Side-chain replacements in a nanobody against an (R)-specific enoyl-CoA hydratase

Target, an (R)-specific enoyl-CoA hydratase from Betaproteobacteria: MKDKSHAWVAVGEKFSKLHTFTEDQVRAFATDAGDTNPLHHDAAVAAASRYKKLIVSGTHTTALILGLTASHFSKSYCVVGISFSVEFRRPVLADATVQIEWEVVATSMKKDKVQRVELRGGMYDEKGDLCVQATGTTRISLPT

Starting nanobody, numbered sequentially along the chain: EVQLVESGGGLVQAGGSLRLSCVASGIDDENYQIAWYRQPPGNERDWVATISNLGTKYADSVKGRFTVSRDNAKNTLYLQMNSLEPEDTATYYCWDIINKIWGQGTLVTVSS

The predicted pose of the binder on its target:
């Protein structure tokens, strides 16, 4: 007999991940994303800037923040992203180790056993400063 | 629950060494990021160094002189401070970046 007690997502659920951005990753991701800003590619330009190092592209930080929601929920559910919003608050330097975190702030049930999940998240640097602020909405359903 | 308790502060002569300890209970060995901060008298807290399960980083002012490490078996983080200068005088704190918890601090005084 199939177990029907599989839990839906609860408000207050939190999840997080540490990630280190290497210079090679920063360059490669910016290239693949079509971001040609020399601050993400050219060590001499970056060293001459007020940042004194390569900085991670906004496309790269955004991809990692969003990816964590998919990786987290797909362990137990079928999940699709609906919408996300990000604000870039501080630059993320190459070779930084960041904390990415999310919290479920609201849920609602949809027709046909689909749950809407609303999240608030962020990316923090090694000092604990907020670099990227995020919100998001996903839909999940139980696996069959 | 995460708790952080610093110790090992004291009075030391310029050029000397001191090792600070931060006993960190409740930390996930596979997912932690802990910073050392210091607050000089009459000033704001300044970042010193960070250790995580992925590596370490240092403020420019301490690079080459200070080393962070962790003994997982004892749930203890260390800040080894060498070649101390009077400017290193401060109260030193642990900060758990993931769990948002500060320790109570330990005072280091470097005399000239």

All structures and effects on binding described here are computed, not measured.

Variant 1. K57D + I97Y sharply decreases predicted affinity. The binder's CDR2 Lys57 forms a salt bridge with target Glu126 and a hydrogen bond to the backbone of target Asp95, while its CDR3 Ile97 rests against target Glu126 and Gly128. The variant has no reliable pose. Aspartate may be repelled by this acidic patch, and tyrosine may crowd the target loop.

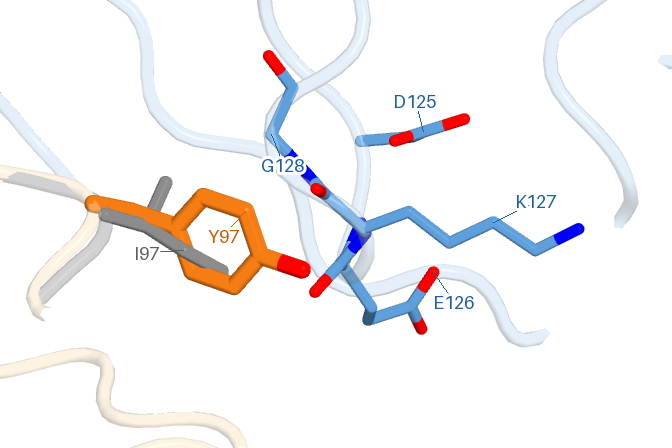
I97Y overlaid on the earlier pose near target Asp125 to Gly128, with the old side chain gray, the new one orange and target residues blue. Dashes in these pictures mark polar contacts in a single prediction; some don't hold up in repeat predictions, and the text doesn't count them.

Variant 2. L54Q + I97V is computed to be unfavorable. The binder's CDR2 Leu54 lies against Leu18, His19 and Thr97 on the target's strands. Glutamine makes that side chain polar, and valine shortens binder position 97 by one carbon. Both could weaken nonpolar contact, though the modelled placement is too uncertain to tell.

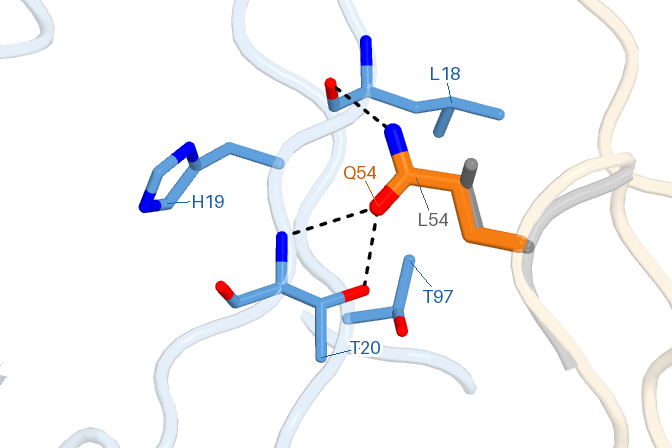
L54Q beside target Leu18, His19, Thr20 and Thr97.

Variant 3. With S52G + I98L, predicted affinity decreases greatly. The binder's Ser52 only grazes target Leu18 and Thr97, and its Ile98 leans on target Gln99. No dependable complex emerges. Glycine may loosen CDR2 and leucine's different branching may fit poorly, but these sparse contacts do not explain so large a loss.

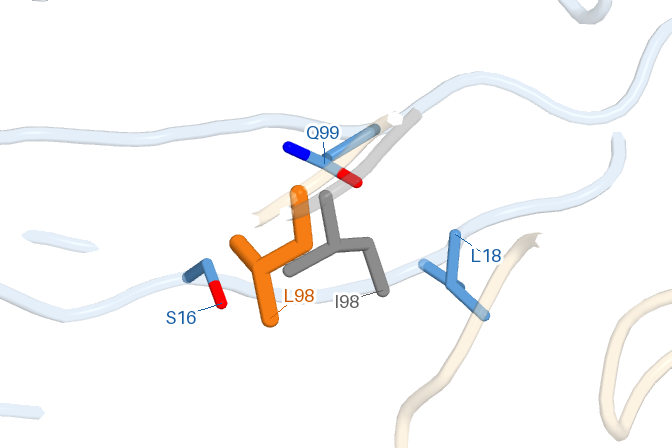
I98L with target Ser16, Leu18 and Gln99.

Variant 4. Y32P + I97Y is computed to be strongly unfavorable. The binder's CDR1 Tyr32 makes only glancing contact with target Leu18, so proline may matter more by constraining the backbone. Tyrosine again replaces the compact binder Ile97, and again the binding mode is unresolved.

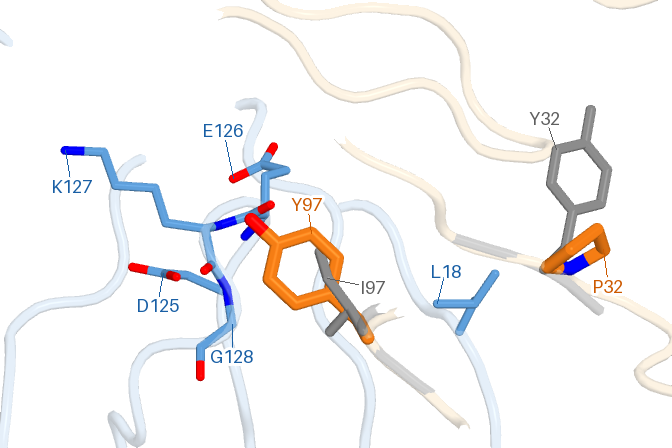
Y32P and I97Y overlaid on the earlier pose, with target Leu18 and Asp125 to Gly128.

Variant 5. Predicted affinity increases with N31R + I97N. In the binder's CDR1, Arg31 keeps the hydrogen bond that asparagine makes to target Ser16, and its longer chain also lies against target Leu18. Binder Asn97 trades isoleucine's packing for a hydrogen bond to the backbone of target Asp125. Either change could account for the gain, and both enter the working design.

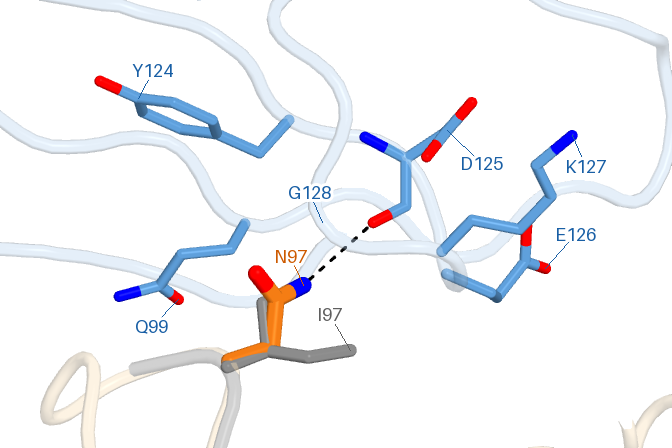
I97N among target Gln99 and Tyr124 to Gly128.

Variant 6. D29P + Q33F is computed to be favorable. Neither aspartate nor proline at binder position 29 touches the target consistently. Binder Gln33 contacts target Leu18 and hydrogen-bonds to the backbone of target Thr97. Phe33 gives up that bond but spreads over target Leu18, Thr97, Val98, Gln99, Asp125 and Glu126. This broader packing is a plausible cause, although proline could help by stiffening CDR1. Both replacements are kept.

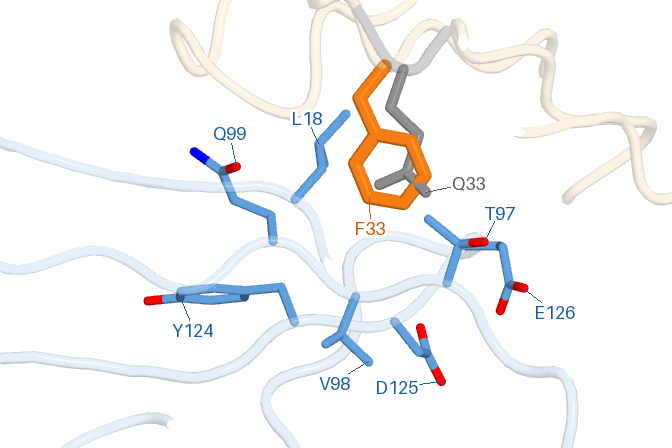
Q33F with target Leu18, Thr97 to Gln99 and Tyr124 to Glu126.

Variant 7. W95N + I98H brings a large decrease in predicted affinity. The binder's CDR3 Trp95 brushes target Gly128, whereas asparagine finds no lasting partner. Binder His98 contacts target Tyr124 in place of Gln99, and the nanobody docks differently. Losing the tryptophan may remove support for CDR3.

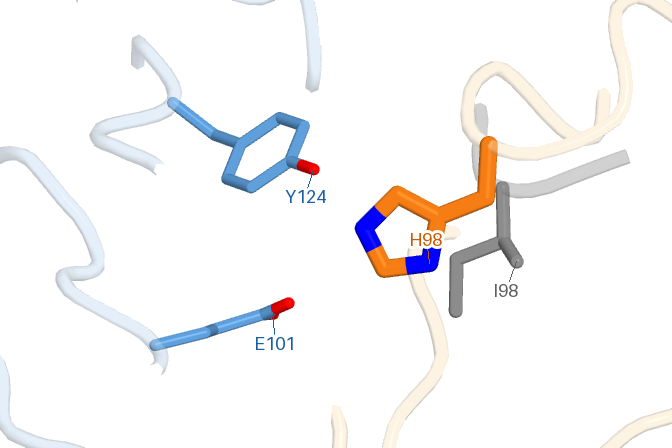
I98H near target Glu101 and Tyr124, with the old binder overlaid on the new pose.

Variant 8. S52D + L54W is computed to be highly unfavorable, and the nanobody cannot be placed with confidence. Binder position 52 puts a charge near target Leu18 and Thr97, while position 54 brings a bulky indole to the patch that leucine covers. Either could disturb how CDR2 sits on the strands.

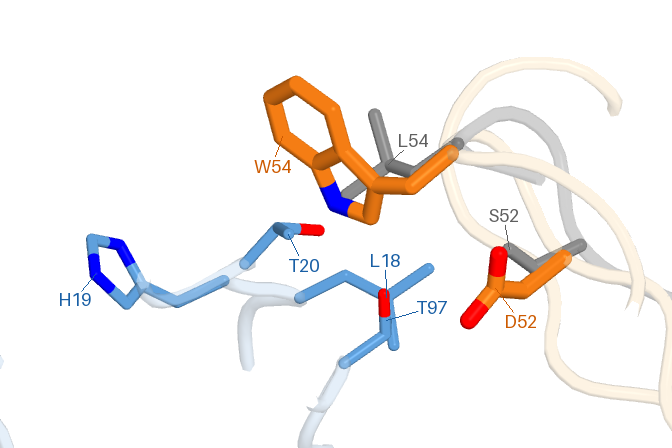
S52D and L54W overlaid on the earlier pose, with target Leu18, His19, Thr20 and Thr97.

Variant 9. For T50R + K100I, predicted affinity decreases steeply. The binder's CDR2 Thr50 nestles against target Glu126 and hydrogen-bonds to its backbone, and its CDR3 Lys100 pairs with target Glu101. The variant yields no trustworthy pose. Arginine may be too long for threonine's place despite its complementary charge, and isoleucine cannot form a salt bridge.

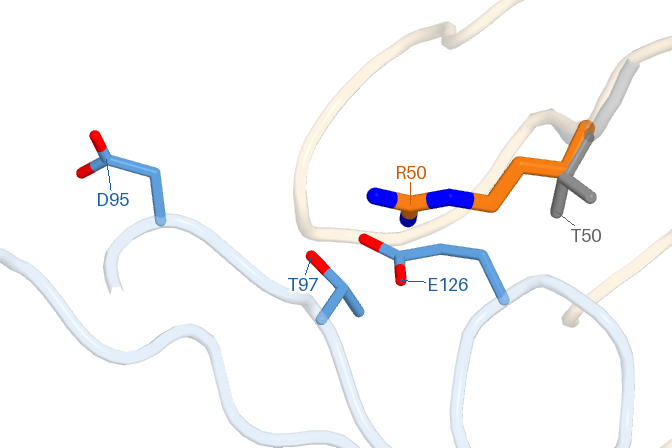
T50R overlaid on the earlier pose, with target Asp95, Thr97 and Glu126.

Variant 10. N97I + K100R increases predicted affinity. Binder Ile97 returns, exchanging the hydrogen bond to target Asp125 for packing on target Glu126 and Gly128. Binder Arg100 preserves the salt bridge to target Glu101, and it also hydrogen-bonds to and lies against target Tyr124, as suits its flat guanidinium group. The two contributions cannot be separated. The working design takes both and retains Pro29, Arg31 and Phe33.

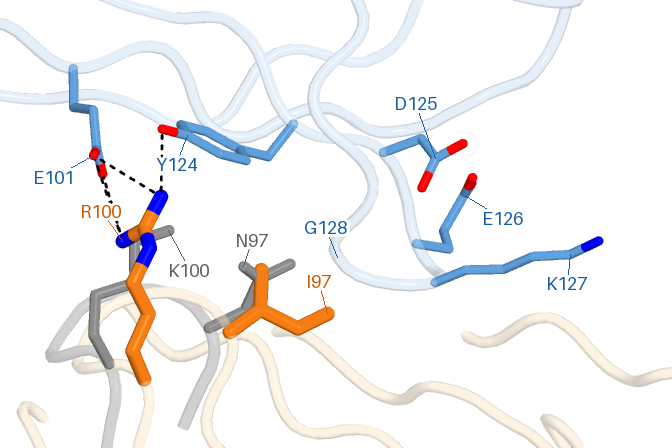
N97I and K100R with target Glu101 and Tyr124 to Gly128.

Variant 11. R31N + I97H is computed to be very unfavorable. In the working design, Arg31 hydrogen-bonds to target Ser16 and Gln99 and rests on target Leu18. The shorter asparagine only skims target Ser16 and Leu18. Binder His97 replaces isoleucine's packing with a hydrogen bond to the backbone of target Glu126, which apparently does not make up for the combined losses.

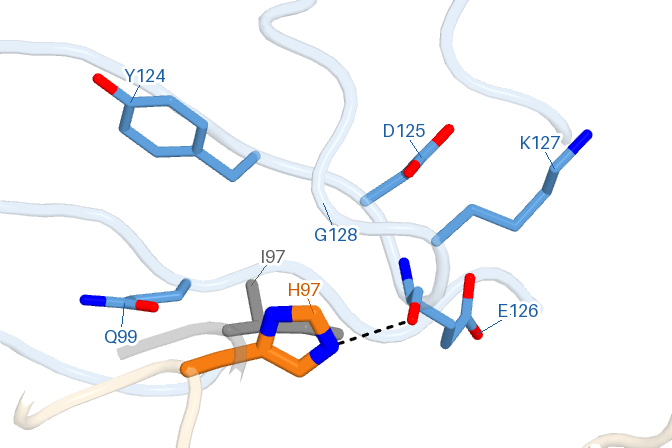
I97H beside target Gln99 and Tyr124 to Gly128.

Variant 12. Predicted affinity decreases markedly with F33L + I98L, and no convincing pose remains. Leucine is hydrophobic but probably cannot span the target's strands and loop as binder Phe33 does. Binder Leu98, next to target Gln99, also appears in variant 3 and may share the responsibility.

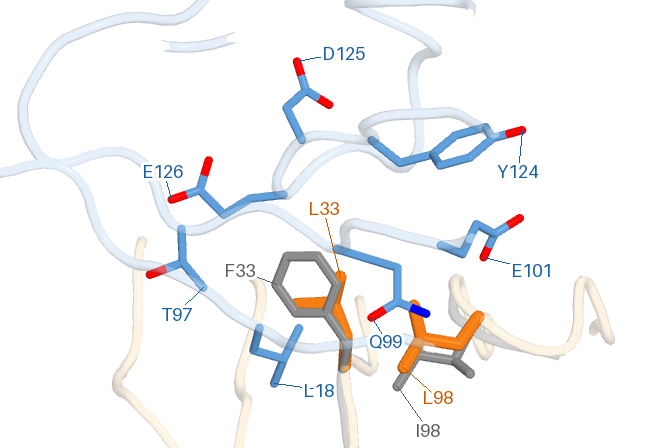
F33L and I98L overlaid on the earlier pose, with target Leu18, Thr97, Gln99, Glu101 and Tyr124 to Glu126.

Variant 13. F33V + I97Y is also computed to be strongly unfavorable. Valine would cover still less of the surface beneath binder Phe33, while tyrosine adds bulk beside target Glu126 and Gly128. As with both earlier variants carrying binder Tyr97, the docking is uncertain, so these explanations are tentative.

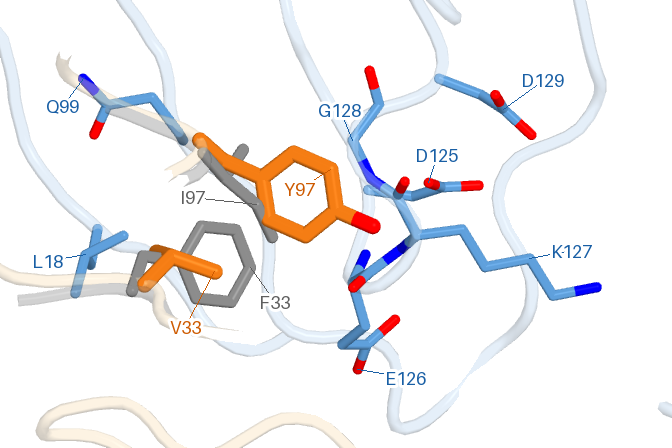
F33V and I97Y overlaid on the earlier pose, with target Leu18, Gln99 and Asp125 to Asp129.

Variant 14. R31K + I98F causes a large decrease in predicted affinity. Binder Lys31 keeps the positive charge but engages only target Ser16, including its backbone, and loses target Gln99 and Leu18. Binder Phe98 retains contact with target Gln99 and extends to Ser16. Arginine's ability to bridge several residues may matter more than its charge, though the new ring could also interfere.

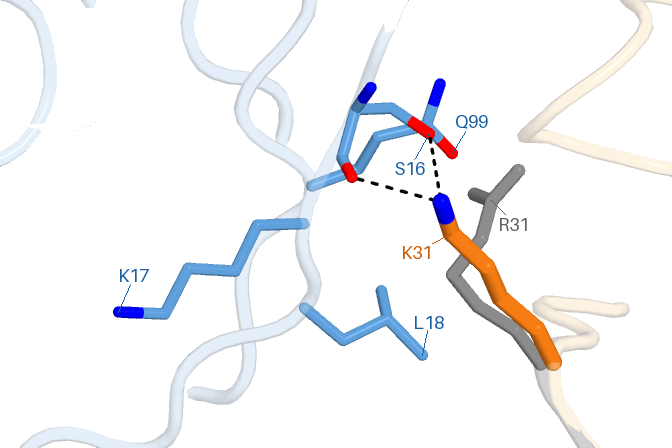
R31K with target Ser16, Lys17, Leu18 and Gln99.

Variant 15. The pair R31S + Y32Q is computed to be very unfavorable. Binder Ser31 makes no steady contact with the target, while binder Gln32 grazes target Leu18 just as tyrosine does. The loss of arginine's bonds and packing is the visible difference, but tyrosine may also help shape CDR1.

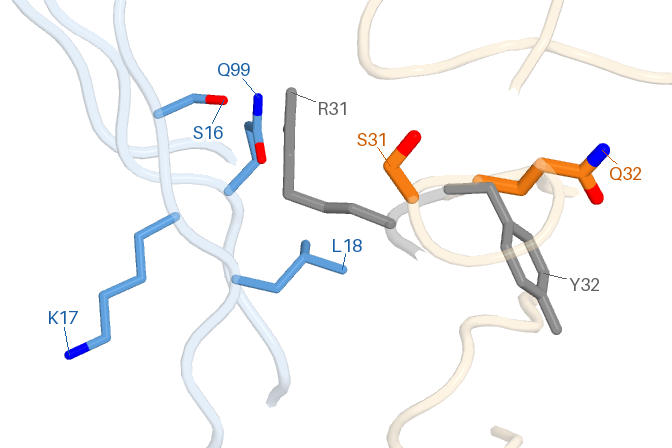
R31S and Y32Q with target Ser16, Lys17, Leu18 and Gln99.

Variant 16. With A35S + I98L, predicted affinity decreases sharply and the pose is unreliable. Binder Ala35 hardly reaches target Glu126, and serine adds only a hydroxyl, so the contacts offer little explanation. All three variants with binder Leu98 fare badly, which suggests a preference for isoleucine against target Gln99, although each carries a second replacement.

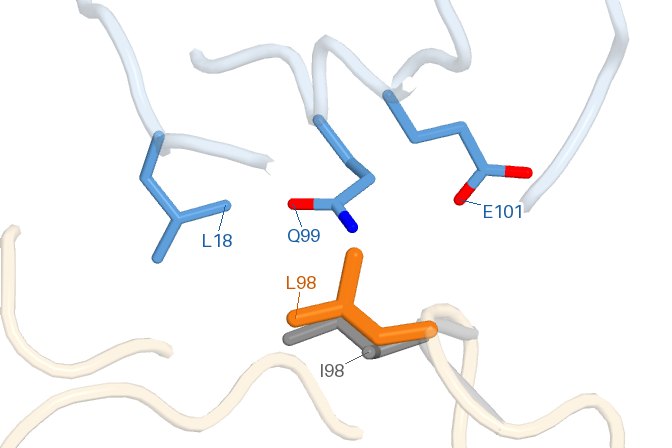
I98L overlaid on the earlier pose, with target Leu18, Gln99 and Glu101.

Variant 17. K57Q + I97P is computed to be highly unfavorable. Binder Gln57 still touches target Glu126 but loses the salt bridge and the hydrogen bond to target Asp95. Binder Pro97 contacts target Tyr124 and Gly128, and the pose shifts. The binder's Arg31 and Phe33 both leave target Leu18, and Arg31 loses its bond to target Gln99. New contacts from binder Arg31, Phe33 and Trp47, to target Lys14, Tyr124 and Glu126 respectively, seem not to compensate.

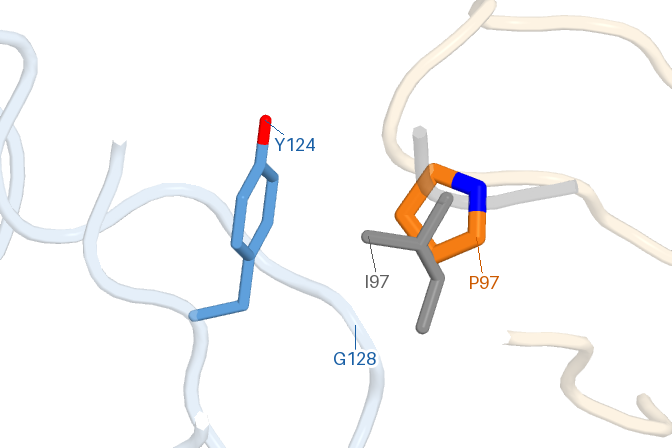
I97P near target Tyr124 and Gly128, with the old binder overlaid on the new pose.

The best design is variant 10, which differs from the start by D29P + N31R + Q33F + K100R. Its predicted affinity is much higher than the starting nanobody's, and its interface is modelled with confidence.

Final sequence: EVQLVESGGGLVQAGGSLRLSCVASGIDPERYFIAWYRQPPGNERDWVATISNLGTKYADSVKGRFTVSRDNAKNTLYLQMNSLEPEDTATYYCWDIINRIWGQGTLVTVSS

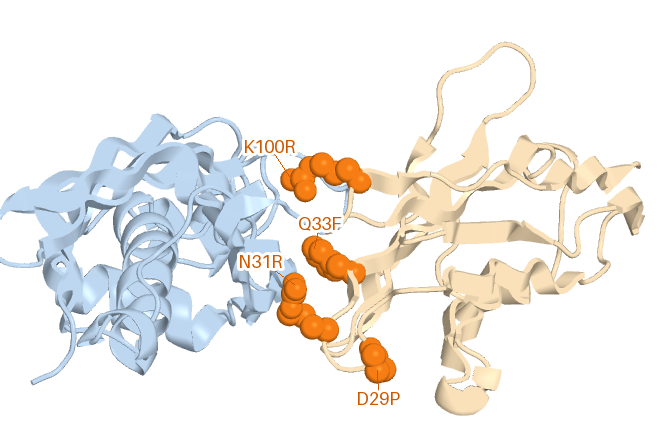
The final complex, with the target pale blue, the binder pale orange and side chains that differ from the start as orange spheres.

The predictions favor a binder that covers the target's strands around Leu18 and Thr97 to Glu101 while holding the Asp125 to Gly128 loop. Since every variant pairs two replacements, individual preferences are inferred. On the strands, they point to an aromatic ring at binder position 33 that reaches across to the loop, arginine at 31 to link target Ser16, Leu18 and Gln99, and arginine at 100 for target Glu101 and Tyr124. Medium-sized aliphatic residues suit binder positions 54 and 98, specifically leucine and isoleucine.

At the loop, the favored design keeps Lys57 and the small, polar Thr50 against target Glu126, with Ile97 beside it, although asparagine at 97 appears tolerated. Its framework Tyr37 hydrogen-bonds to the backbone of target Lys127 and its Trp47 packs against that residue, but neither is varied here.

The predictions argue against shrinking binder Arg31 or Phe33, removing the positive charge at 57 or 100, placing larger residues at 50 or 54, and putting rings at 97 or 98. Even conservative exchanges such as I98L appear only in variants with lower predicted affinity, so shape seems to count alongside charge and hydrophobicity.